The starting design was an 85-residue helical minibinder that lay with its first two helices against the target, a putative regulator of Ras-like GTPase activity (Roadblock/LC7/MglB family) from Nocardiopsis.

Target sequence: MAEHTPSPPRTVPDLLSDFVHTTPGADHVVVFTHDSLVHAYSSGLSMQHAEQWSALLGGLWSMADRWARVVDRGACDHILHKDQAGRVLILPATPGCGIGLLLSADADIKKVAFAAQTFVDSLGSRLPQEVPTTVGAALHLRGERAA

Starting design: SDEEKERALFRYVNSALSRLSDPFFDSVLYNNLKSYALRVASKAPDPEKAIKRVFRVLERVRKHRYEVYKERGELEKWYEVFGRQ

From binder helix 1, Tyr12 hydrogen-bonded to target Asp35 and Arg19 formed a salt bridge with target Glu51. Along helix 2, Phe25 rested on target Gln52 and Leu56, while Tyr36 and Val40 reached a nonpolar stretch of the target that includes Val131, Val135 and Leu139. All structures and binding effects here were computed, not measured, and may be mistaken.

The first step was A41P/A50L, at alanines in helices 2 and 3 that only grazed target Leu139. Predicted binding fell far behind that of the starting design, which remained the working design. No reliable pose emerged. Proline tends to break helices, making it the likelier culprit.

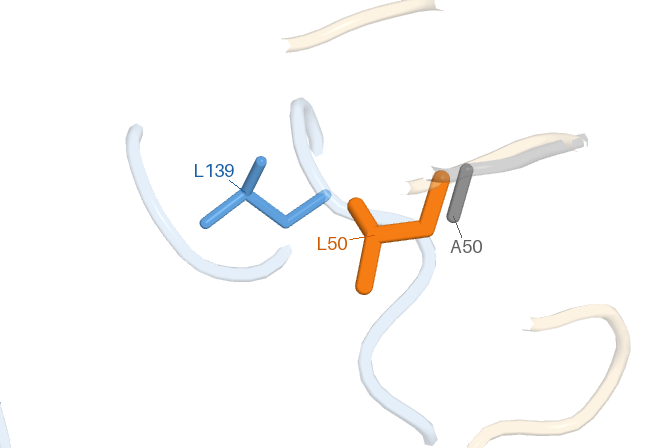
A50L near target Leu139, with the variant laid onto the earlier pose; close-ups show old side chains in gray, new ones in orange and target residues in blue. Here and below, any dashes link polar atoms that lie close in one sampled model; only those that persist from model to model count as bonds in the text.

Y12N/A44G replaced the tyrosine that lay on target Asp35 and Val135, and a loop alanine just within reach of target Leu139 and His140. Computed affinity turned out much lower, and the binder could not be placed with confidence. Asparagine probably could not match the ring's reach and packing, though glycine may also have loosened the loop.

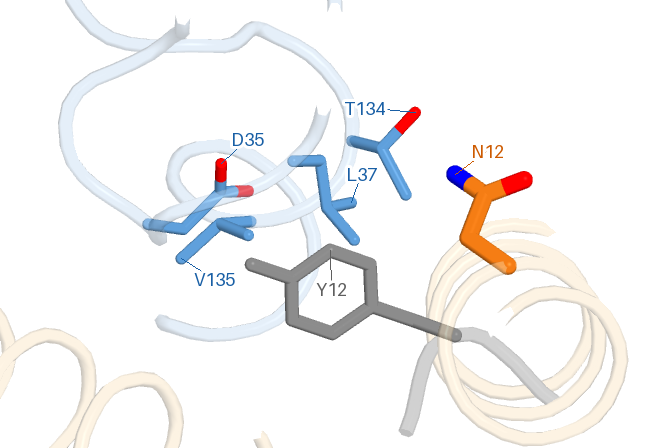
Y12N with target Asp35, Leu37, Thr134 and Val135.

Next came K5D/R11E/A50L. In helix 1, Lys5 had rested on target Ala138 and Arg11 had no lasting partner, while Ala50 skimmed target Leu139. The prediction was that this variant might well bind more tightly, and it became the working design. Leu50 now packed against target Leu139, whereas Asp5 made only glancing contact and Glu11 stayed off the interface. The larger hydrophobic side chain plausibly filled a gap, although the charge changes could have contributed. This also cast more suspicion on the earlier proline.

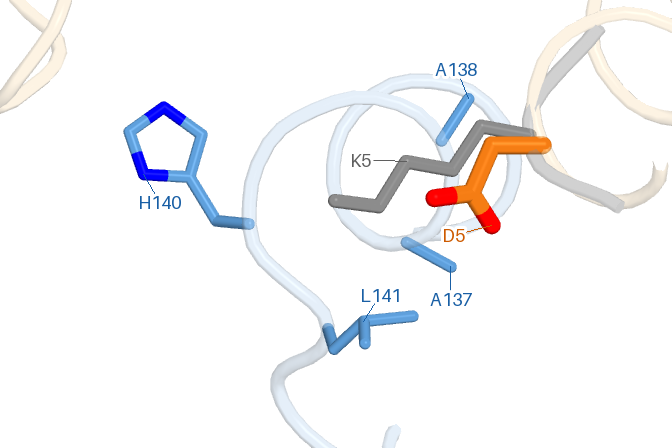
K5D with target Ala137, Ala138, His140 and Leu141.

L9Y/L20N/L29N exchanged three leucines: Leu9 on target Ala138, the loop residue Leu20 on target Glu51 and Gln52, and Leu29 on target Ala55. It weakened predicted binding and was dropped. Tyr9 hydrogen-bonded to target Asp35, and Asn20 to target Glu51 and Gln52, but the binder shifted and Tyr12 lost its own bond to Asp35. The new polar contacts apparently did not repay what was disturbed.

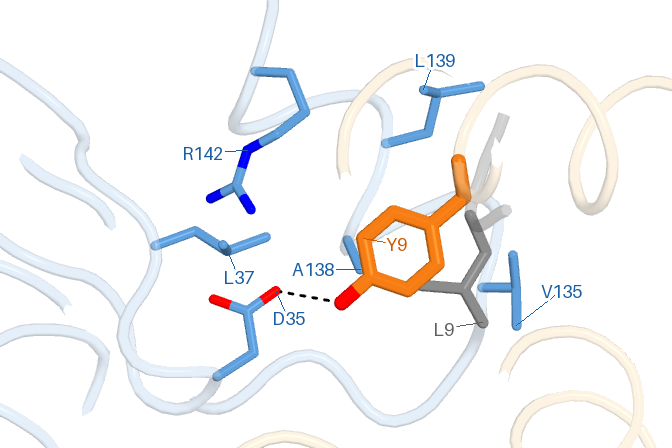
L9Y with target Asp35, Val135, Ala138 and Leu139, the old binder laid onto the new pose.

Y36F/A37L altered neighbours in helix 2. Tyr36 had sat against target His34, Asp35, Val131 and Val135, and Ala37 scarcely reached target Leu139. Frankly, this mutant looked like a large improvement in the model, and it became the working design. Phe36 kept the tyrosine's contacts and added target Pro132, binder Leu37 met target Val135, and Leu50 gained target His140. Shedding a hydroxyl and adding an aliphatic side chain probably both suited this largely nonpolar patch, but their shares could not be separated.

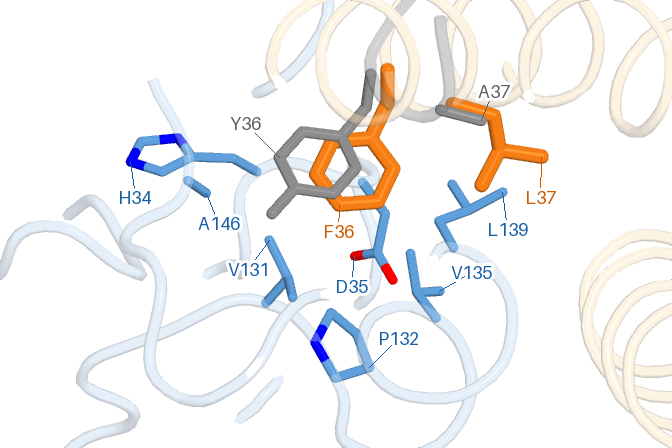
Y36F/A37L with target His34, Asp35, Val131, Pro132, Val135 and Leu139.

F36N/A44S then changed that phenylalanine, along with the loop alanine at the edge of target Leu139 and Leu141. Modelled binding trailed that of the working design by a wide margin. Of the ring's partners, Asn36 retained only target Asp35, suggesting that a small polar side chain left the patch uncovered.

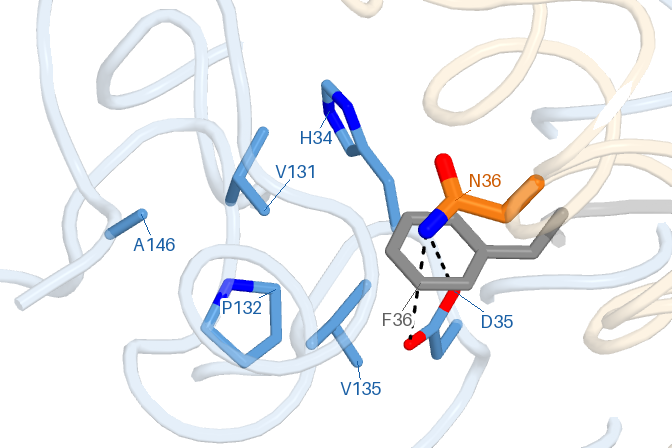
F36N with target His34, Asp35, Val131, Pro132 and Val135.

Y12E/N32H/L33N involved Tyr12 and Leu33, both on target Asp35, and Asn32, which hydrogen-bonded to target Ser36 and the backbone of target Ala55. Predicted affinity came out far lower. Without a trustworthy pose there were no contacts to read, but a glutamate beside Asp35 would likely be repelled, and histidine might not reproduce the asparagine's bonds.

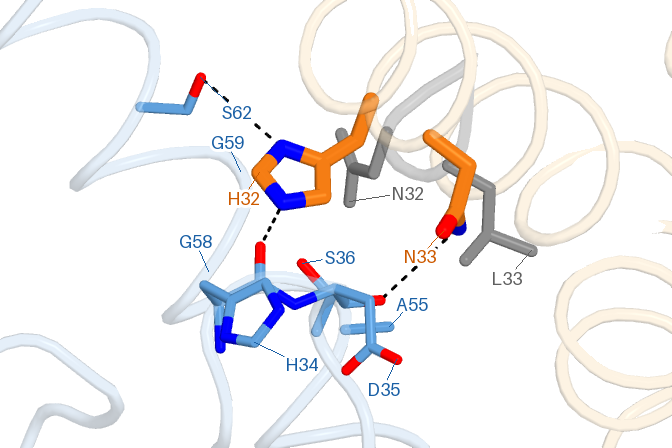
N32H/L33N with target His34, Asp35, Ser36 and Ala55.

L20S/V28F/R53W replaced Leu20 on target Glu51 and Gln52, Val28 on target Ala55, and Arg53 of helix 3, which hydrogen-bonded to target His140 and the backbone of target Ala138. This variant was expected to bind much less tightly than the working design. Phe28 packed against target Ala55 and Leu56, and Trp53 against target Ala138, Leu139 and Arg142, but Ser20 disengaged and the arginine's bonds vanished. Added bulk seemingly could not offset those losses.

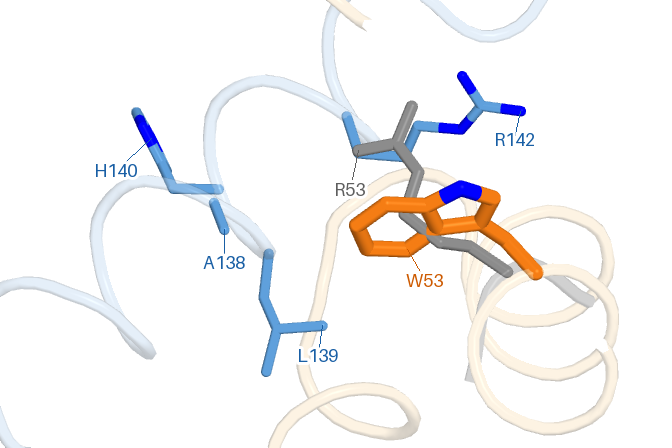
R53W with target Ala138, Leu139, His140 and Arg142.

F36N/R53V substituted both the ring on the target's Val131 and Val135 patch and that same arginine. The pair greatly weakened computed binding. Asn36 merely brushed target Asp35 and Pro132, and Val53 found no stable partner, so both were probably too short for their sites.

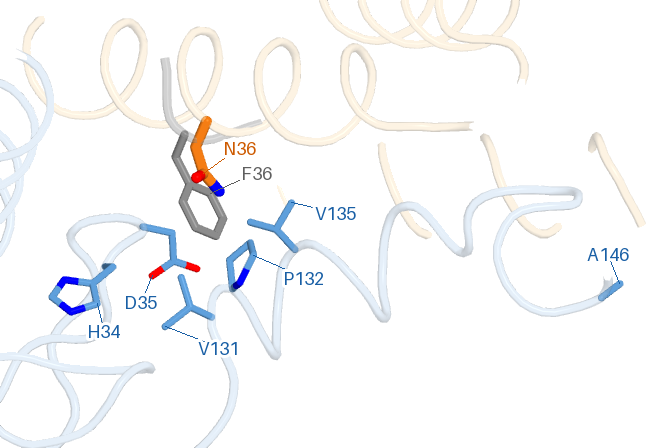
F36N with target His34, Asp35, Val131, Pro132 and Val135.

N32T/F36T/L50Y changed the asparagine bonded to target Ser36 and Ala55, the ring beside target Val131, and the leucine on target Leu139 and His140. In the prediction, this mutant looked like a long step backward. Thr32 stayed in contact without the hydrogen bonds, and Thr36 held only target Asp35. Tyr50 bonded to target His140 while Arg53 lost its bond there, which looked like an exchange with little net gain.

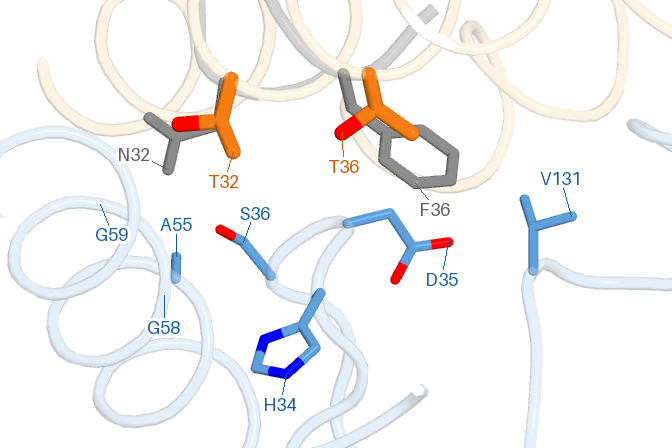
N32T/F36T with target His34, Asp35, Ser36, Ala55 and Val131.

F36R/V40L altered successive turns of helix 2, where Phe36 covered the nonpolar patch and Val40 touched target Leu139 and Leu141. Predicted binding lagged far behind that of the working design. Arg36 formed a salt bridge with target Glu130 and Leu40 reached target Val131, but most of the ring's packing was gone, and binder Leu37 left target Val135. An ion pair was apparently poor compensation for hydrophobic contact.

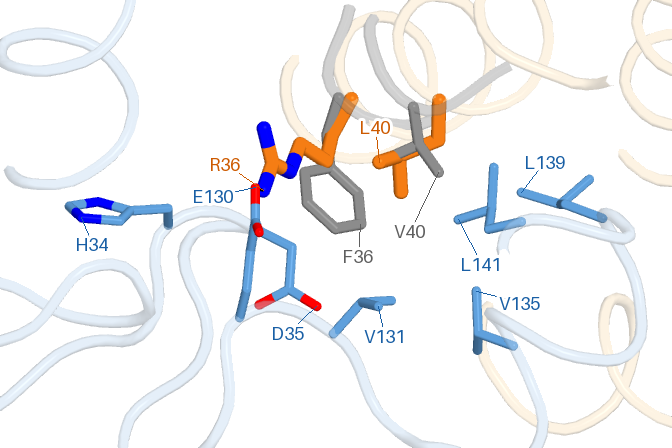
F36R/V40L with target Asp35, Glu130, Val131, Val135, Leu139 and Leu141.

R19I/R39Q replaced Arg19, lying against target Glu51, and Arg39, on the fringe of target His34, Ser62 and Arg69. Modelled affinity proved much lower, with no dependable pose. Removing a positive charge beside the target's glutamate was a possible cause, though no contacts were available to confirm it.

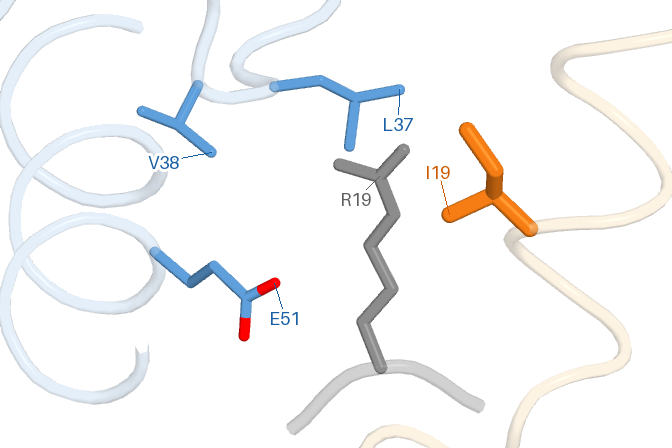
R19I with target Leu37, Val38 and Glu51, the variant laid onto the earlier pose.

Y12M/R19Y/R53I changed the binder's partners for target Asp35, Glu51 and His140, respectively. By the calculation, this variant might well bind far less tightly than the working design. Its placement was uncertain. Neither methionine nor isoleucine could supply the original side-chain hydrogen bonds, which may have contributed.

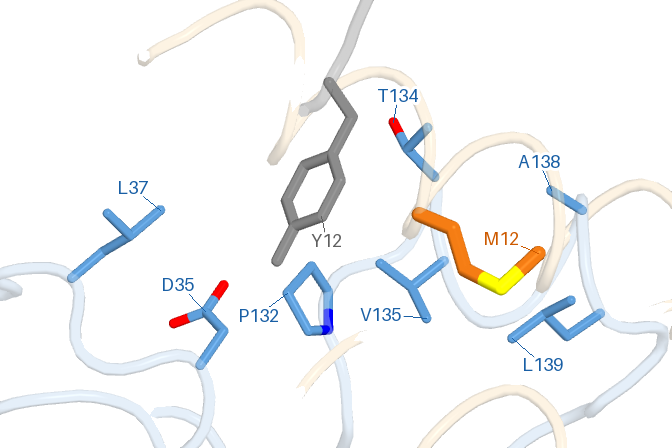
Y12M with target Asp35, Pro132 and Val135, the variant laid onto the earlier pose.

A16V/L50Y enlarged Ala16 of helix 1, which faced target Leu37, and Leu50, on target Leu139 and His140. The substitutions weakened predicted binding. Both new residues kept those contacts, but Tyr50 again gained a hydrogen bond to target His140 as Arg53 lost one. That competition, or crowding by the valine, could have been responsible.

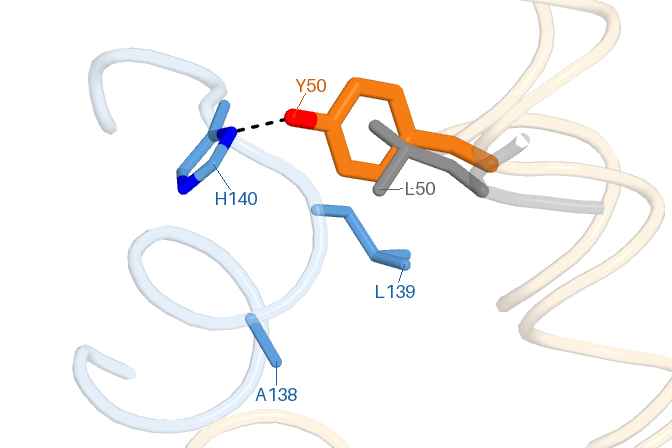
L50Y with target Ala138, Leu139 and His140.

In D5W/L9F/L37M, Asp5 had by now settled on target Ala138, Leu9 lay on target Ala138 and Leu139, and binder Leu37 met target Val135. The modelled mutant honestly looked like a major setback. Phe9 packed against target Thr134 and Ala138, but Trp5 and Met37 hardly engaged, and Arg53 lost its bond to the target backbone. The new shapes probably fitted this target helix less closely.

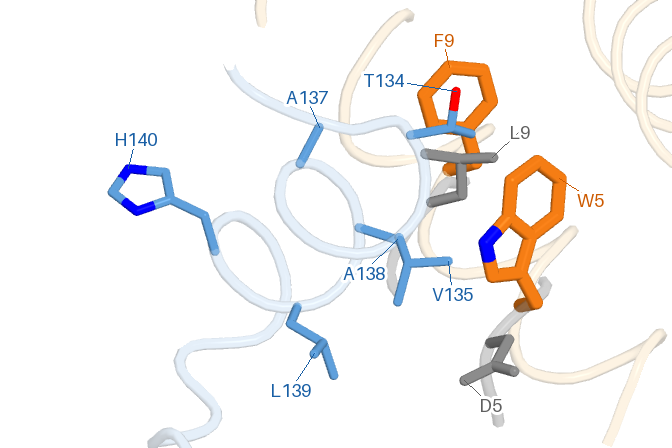
D5W/L9F with target Thr134, Val135, Ala138 and Leu139.

F25L/R39L/K43N ran along helix 2, taking in Phe25 on target Gln52 and Leu56, the peripheral Arg39, and Lys43, which had no regular partner. Computed binding fell short of that of the working design. Leu25 kept the ring's partners, Leu39 and Asn43 made no lasting contact, and Val28 slipped off target Ala55. Leucine may have covered the site less fully, but the contacts gave no clear explanation.

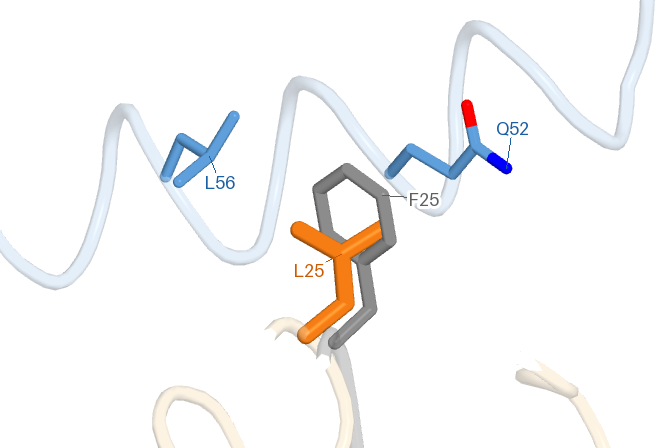
F25L with target Gln52 and Leu56.

L37F/R53I exchanged the binder leucine on target Val135 and the arginine bonded to target Ala138 and His140. Expected affinity turned out far lower. Phe37 still touched target Val135 but Phe36 no longer did, as though the rings competed for room, and Ile53 lost hold of the target.

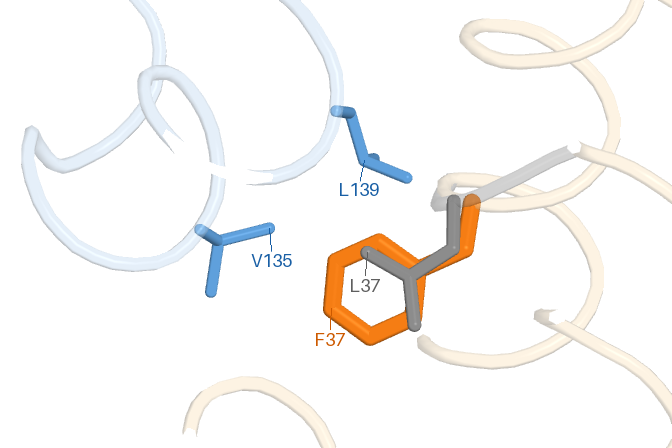
Binder L37F with target Val135 and Leu139.

F25G/K43Y/L50V changed the ring on target Gln52 and Leu56, the free lysine, and the leucine on target Leu139 and His140. This variant was predicted to bind much less tightly than the working design. Neither Gly25 nor Tyr43 engaged, and both Val50 and Arg53 lost their interactions with target His140. Reduced packing and a glycine within a helix were plausible causes.

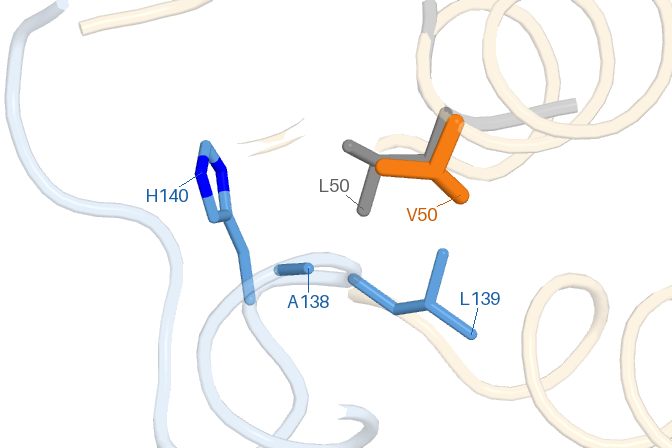
L50V with target Ala138, Leu139 and His140.

Y12P/R53E replaced the tyrosine on target Asp35, Pro132 and Val135 and the arginine bonded to target Ala138 and His140. It sharply weakened modelled binding and left no credible pose. Proline probably distorted helix 1, and glutamate could not donate hydrogen bonds as arginine had.

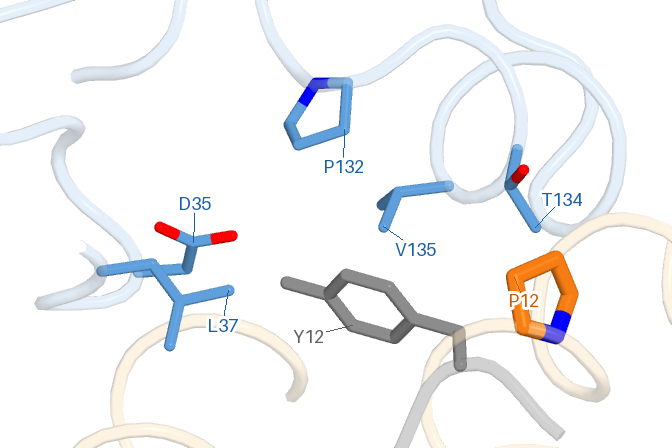
Y12P with target Asp35, Pro132 and Val135, the variant laid onto the earlier pose.

The best design overall was therefore K5D/R11E/Y36F/A37L/A50L, from the third and fifth steps. It was predicted to bind far better than the starting design, with a confidently modelled interface.

Final design: SDEEDERALFEYVNSALSRLSDPFFDSVLYNNLKSFLLRVASKAPDPEKLIKRVFRVLERVRKHRYEVYKERGELEKWYEVFGRQ

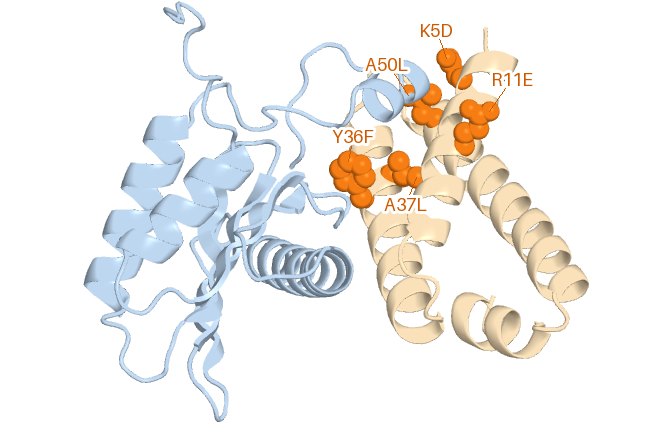
The final complex, with the target in pale blue, the binder in pale orange and side chains that differ from the start as orange spheres.

The predictions favored close hydrophobic coverage of the target from Val131 to Leu141, supplied by binder Phe36, Leu37, Val40 and Leu50, with Leu9 alongside. They also favored keeping well-placed polar groups: Tyr12 at target Asp35, Asn32 at target Ser36 and Ala55, Arg19 at target Glu51, and Arg53 at target Ala138 and His140. Nonpolar Leu20 and Phe25 covered the target helix from Glu51 to Leu56. The predictions disfavored polar or charged residues at binder position 36, tyrosine or valine at 50, any tested replacement of Tyr12 or Arg53, proline or glycine within helices, and new polar contacts gained at the expense of packing. Because every step combined substitutions, these preferences at single positions remained inferences.